Side-chain changes in a minibinder against a Bacillales minor capsid protein

The target is a minor capsid protein from Bacillales: MPSDFIDDMANHLEAKFTLFDSFSVDVLPEDLNAITIRRTPAAPLERYLDDSRDWIIAFQILVKHQNQGQAIDTMNQLTIYLDELGPNAVTSADGSYQFIKSEIYTMPLLVEKDSRGSYIYSALFNATITKN

The starting binder is: SEIERLEEEIAALQGLRRALKRRHYELADVDPEGSREAKEAAGAVLMRGMSLLREAYRKQQEAQ

All structures and outcomes here are computed, and none has been confirmed by experiment.

With L53M, in its second helix, the binder is predicted to hold the target more avidly. Methionine meets the same target residues as leucine, Ile72, Pro108 and Tyr121, so its flexible chain may simply fit this nonpolar patch better. Elsewhere, binder Lys39 gains a salt bridge to target Glu84. This variant becomes the running best.

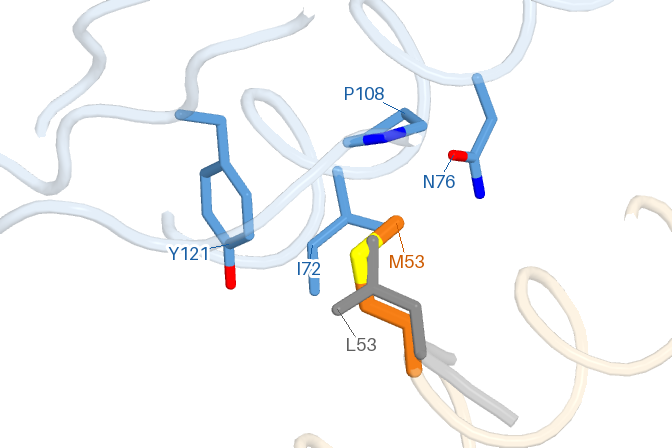
L53M beside target Ile72, Pro108 and Tyr121, with the old side chain gray, the new one orange and target residues blue. Throughout, dashed lines are the polar contacts of just the one model drawn; the text goes by what most predictions agree on, which may be fewer bonds.

Given K39L, also in the second helix, the modelled binder engages less readily. Lysine lies against target Glu84 and pairs with its charge, whereas leucine only grazes it. The lost attraction probably accounts for the setback, and Lys39 stays.

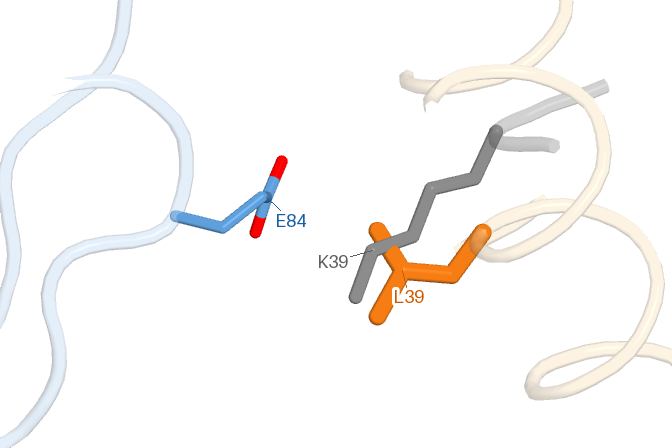
K39L beside target Glu84.

Q60L is expected to impair binding severely. Gln60, near the end of the binder's second helix, hydrogen-bonds to target Gln68, which a leucine side chain cannot do. The variant cannot be placed reliably on the target, so the cause remains uncertain, and Gln60 is kept.

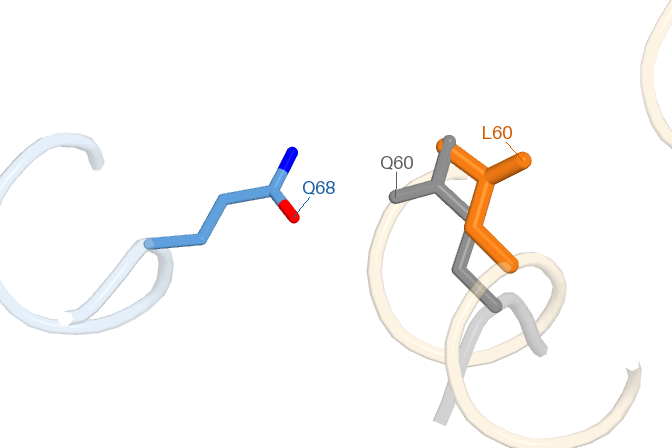
Q60L beside target Gln68.

As for R17H, in the first helix, predicted binding improves greatly. Arginine forms a salt bridge with target Asp83 and a hydrogen bond to the backbone of target Ile104. Histidine gives up both but still rests against target Ile104 and Met107. Binder Lys21 takes over the backbone bond, while binder Leu46 and Met50 reach target Thr79 and Pro108, respectively. The compact ring may let the helices settle better, and His17 joins Met53 in the running best.

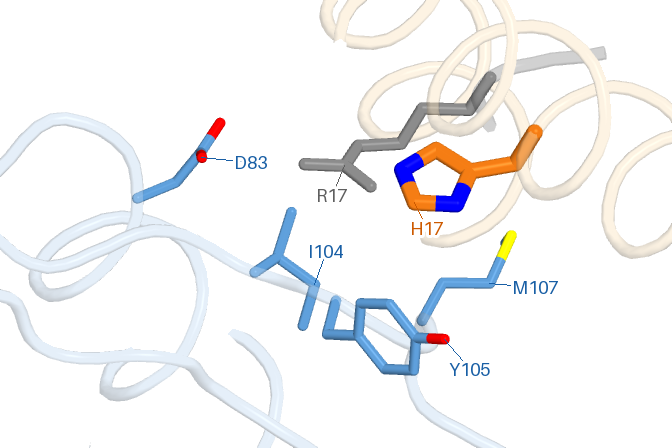
R17H among target Asp83, Ile104 and Met107.

If Y25F, K39A and L46K were made together, binding would be expected to suffer badly. They remove the hydroxyl that bonds to target Glu103, shorten a side chain now only skimming target Glu84, and put a charge where leucine meets target Thr79, Asp83 and Met107. Burying that charge could be costly, but no dependable complex emerges and no change can be singled out. All are dropped.

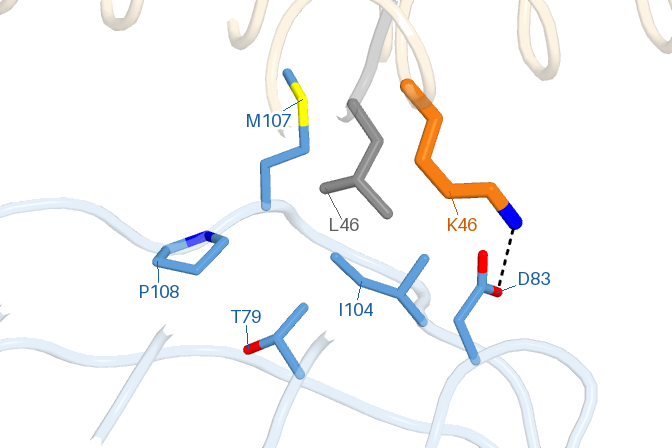
L46K among target Thr79, Asp83 and Met107.

With L46M, in the second helix, predicted binding stays much as before. Methionine preserves leucine's contacts with target Thr79, Asp83 and Met107 and adds Ile104. Either nonpolar chain seems to serve, and the running best is unchanged.

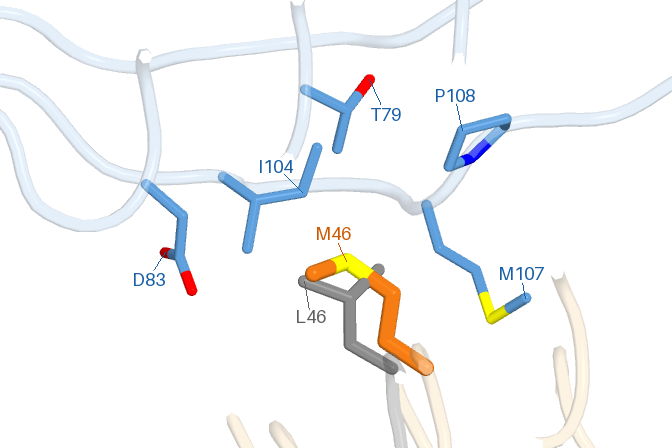
L46M among target Thr79, Asp83, Ile104 and Met107.

Carrying Y25R, L46S and M50L, the modelled binder engages far less readily. Arg25 loses the hydrogen bond to target Glu103, and Ser46 retains only target Met107. Leu50 keeps methionine's partners, target Asn76, Thr79, Ile80 and Pro108. Thinner packing at position 46 is a plausible cause, though it is not isolated here, and the variant is set aside.

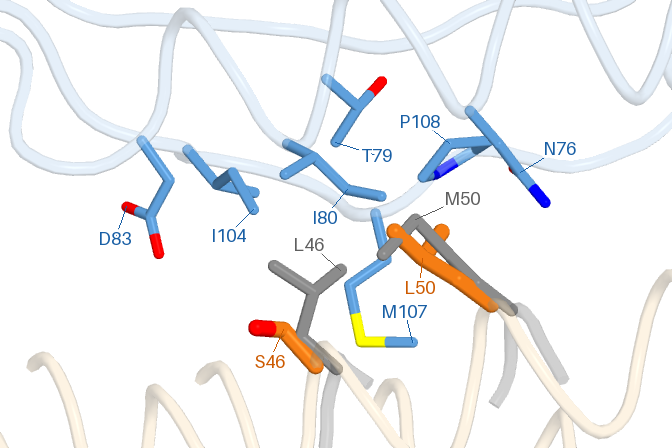
M50L and L46S facing target Asn76, Thr79, Ile80 and Met107.

M50H is predicted to weaken binding sharply. From the middle of the second helix, histidine hydrogen-bonds to target Asn76 and Thr79 but loses methionine's packing against Thr79 and Pro108. The new polar bonds apparently cannot repay the loss of nonpolar contact, so Met50 stays.

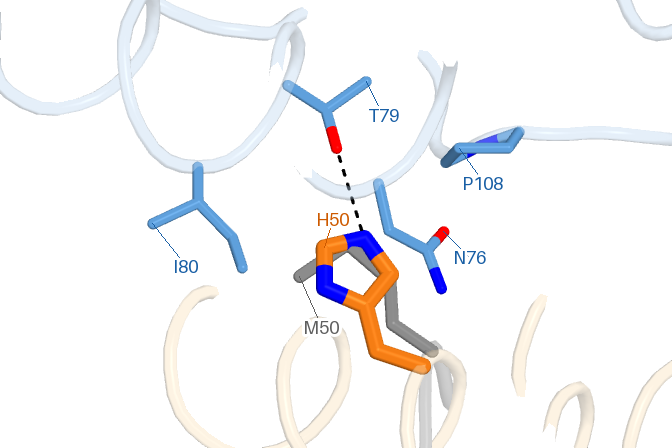
M50H among target Asn76, Thr79, Ile80 and Pro108.

In the case of M50S, computed binding suffers heavily. Serine hydrogen-bonds to target Asn76 but no longer reaches Thr79, Ile80 or Pro108. A small polar group probably leaves this surface poorly covered, and the change is discarded.

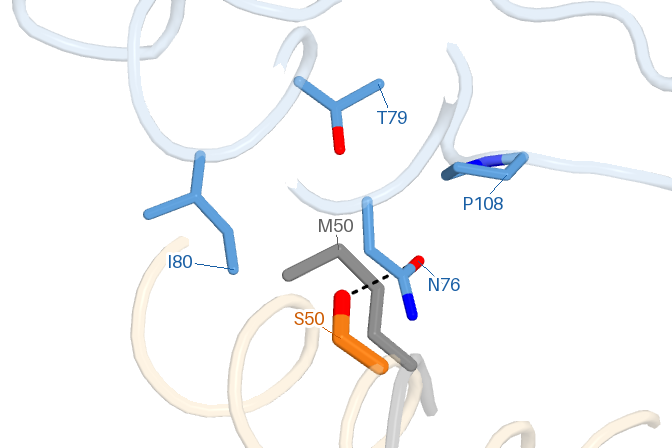
M50S among target Asn76, Thr79, Ile80 and Pro108.

If Y25H, M50Y and Y57Q were combined, predicted binding would hardly move. His25 keeps the bond to target Glu103, and Gln57 keeps tyrosine's contacts with target Gln68, Gly69 and Ile72. Tyr50 trades target Thr79 and Pro108 for Ile72 and a hydrogen bond to Asp73. Its large ring may supply enough alternative packing, although the accompanying changes blur that reading. The running best stands.

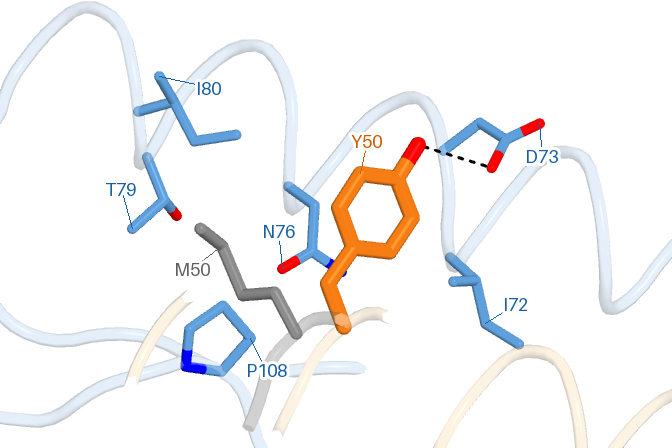
M50Y among target Ile72, Asp73, Asn76 and Ile80.

With D29E, the binder is expected to hold the target about as before. Neither acidic side chain makes a lasting target contact from this first-helix position, so the extra length seems immaterial. Asp29 remains.

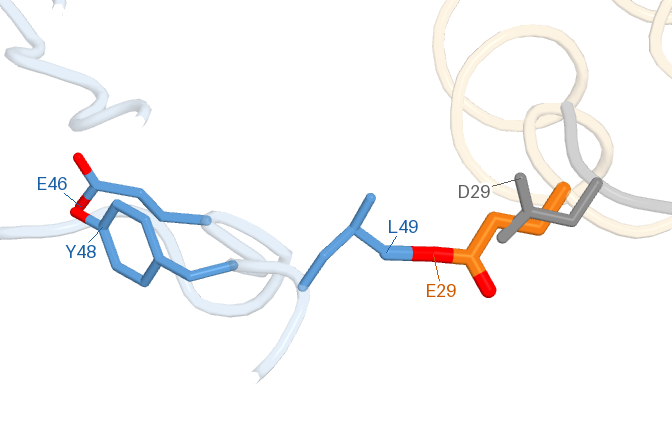
D29E with target Glu46, Tyr48 and Leu49.

Bearing Y57Q alone, the modelled binder engages less readily. Tyrosine, late in the second helix, covers target Gln68, Gly69 and Ile72. With glutamine the binder shifts, and the new residue bonds to the backbone of target Leu110 while binder His17 leaves target Ile104 and Met107. The tyrosine ring may help hold the binder in register, though glutamine keeps the original contacts alongside binder His25 and Tyr50. Tyr57 is retained.

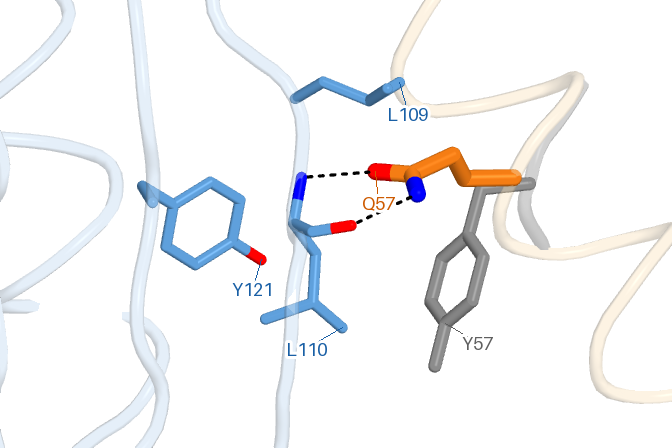
Y57Q near target Leu109, Leu110 and Tyr121, with the old binder laid onto the new pose.

Y25I makes little difference to predicted binding. Isoleucine, late in the first helix, loses tyrosine's hydrogen bond to target Glu103 and finds no regular partner. That bond appears dispensable, perhaps because water can replace it. The change is not adopted.

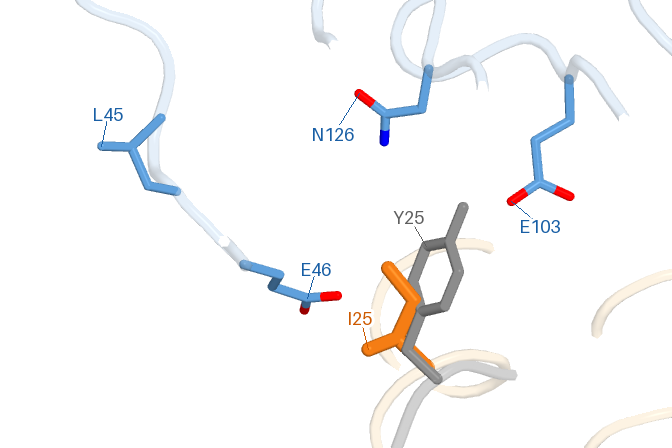
Y25I with target Leu45, Glu46, Glu103 and Asn126.

In the case of L46T, computed binding falls steeply. Threonine touches target Ile104 and Met107 but gives up leucine's hold on Thr79 and Asp83, and binder His17 parts from target Ile104. This short, polar side chain probably cannot span the target's helix and strand as leucine and methionine do. Leu46 stays.

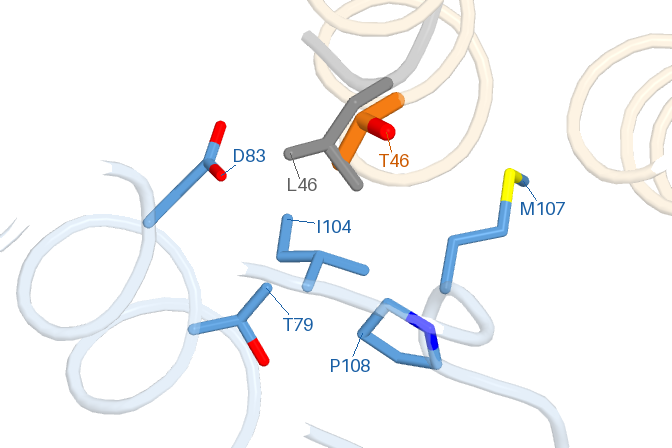
L46T among target Thr79, Asp83, Ile104 and Met107.

If Y25R, R54V and Y57V were made together, predicted binding would be essentially unaffected. Arg25 gives up target Glu103 and merely brushes Tyr105. Val54 touches target Ile72 in place of arginine's salt bridge to Asp73, and Val57 keeps only target Gln68. The contacts do not readily explain why these losses cost so little, and the running best is unchanged.

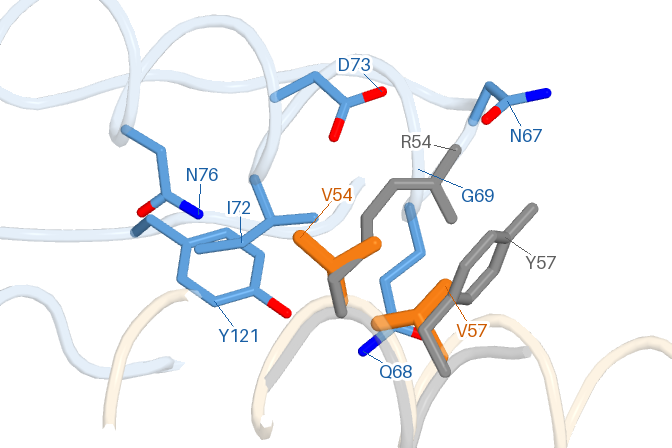
Y57V and R54V facing target Gln68, Gly69, Ile72 and Asp73.

With Y25N, M53W and R54Y, the binder is expected to hold the target far less avidly. The changes shorten the partner of target Glu103, introduce a bulky ring where methionine meets target Ile72, Pro108 and Tyr121, and remove the charge paired with target Asp73. Tryptophan may crowd its site, but without a trustworthy structure the blame cannot be assigned. None is kept.

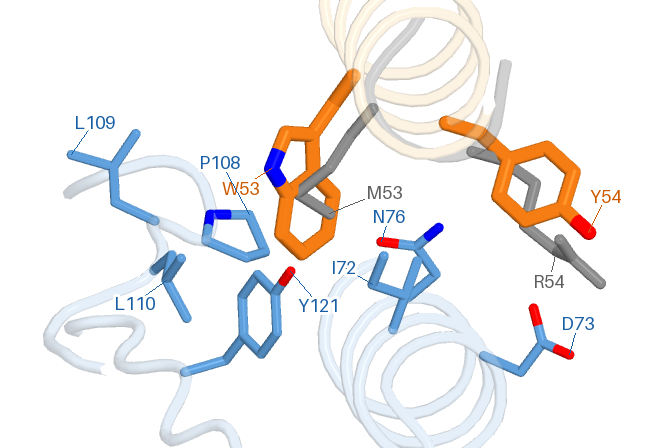
M53W and R54Y facing target Ile72, Asp73, Pro108 and Tyr121.

Carrying L13A, G15D and L46M, the modelled binder engages more readily. In the first helix, Ala13 only grazes target Met107, as leucine does, and position 15 has no regular partner before or after. Met46 again adds target Ile104, and binder His17 gains target Thr106. Since L46M alone is neutral, the first-helix changes probably contribute, perhaps because replacing glycine steadies the helix. All three enter the running best.

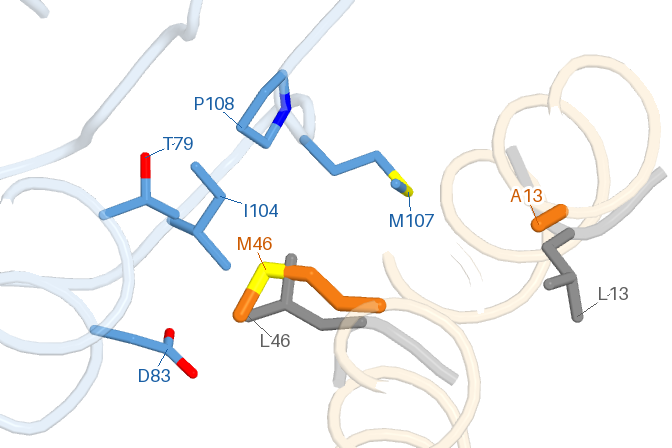
L46M and L13A with target Thr79, Asp83, Ile104 and Met107.

R22V is predicted to make no real difference to binding. Neither arginine nor valine stays in touch with the target from this first-helix position, which probably explains the indifference. Arg22 remains.

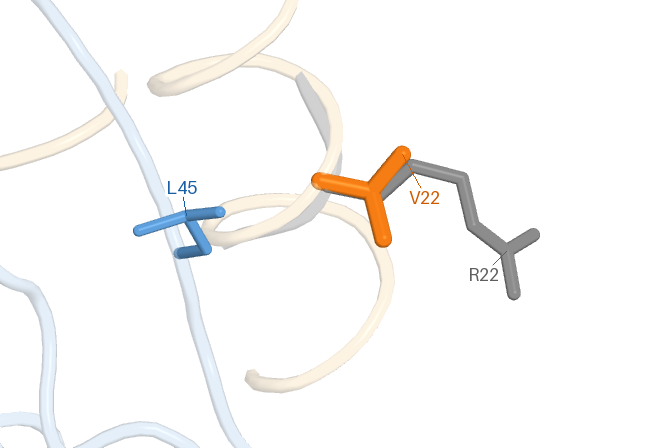
R22V with target Leu45.

The best design overall carries L13A, G15D, R17H, L46M and L53M, and is predicted to bind far better than the starting binder: SEIERLEEEIAAAQDLHRALKRRHYELADVDPEGSREAKEAAGAVMMRGMSLMREAYRKQQEAQ

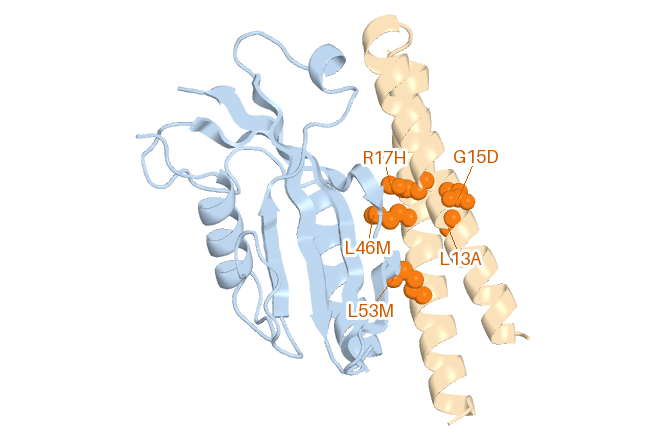
The final complex, with the target pale blue, the binder pale orange and the side chains that differ from the start as orange spheres.

Against this target, the predictions favor sizeable nonpolar side chains along the binder's second helix: methionine or leucine at 46 to span target Thr79, Asp83 and Met107, methionine at 50 over target Asn76, Thr79, Ile80 and Pro108, and methionine at 53 against target Ile72 and Tyr121. Around this core they prefer histidine to arginine at 17, beside target Ile104 and Met107, tyrosine to glutamine at 57, and the polar Lys39 and Gln60 to leucine. Binder positions 22, 25 and 29 tolerate the single changes tried. The clearest things to avoid are threonine at 46 and serine or histidine at 50, where added hydrogen bonds do not appear to make up for lost packing.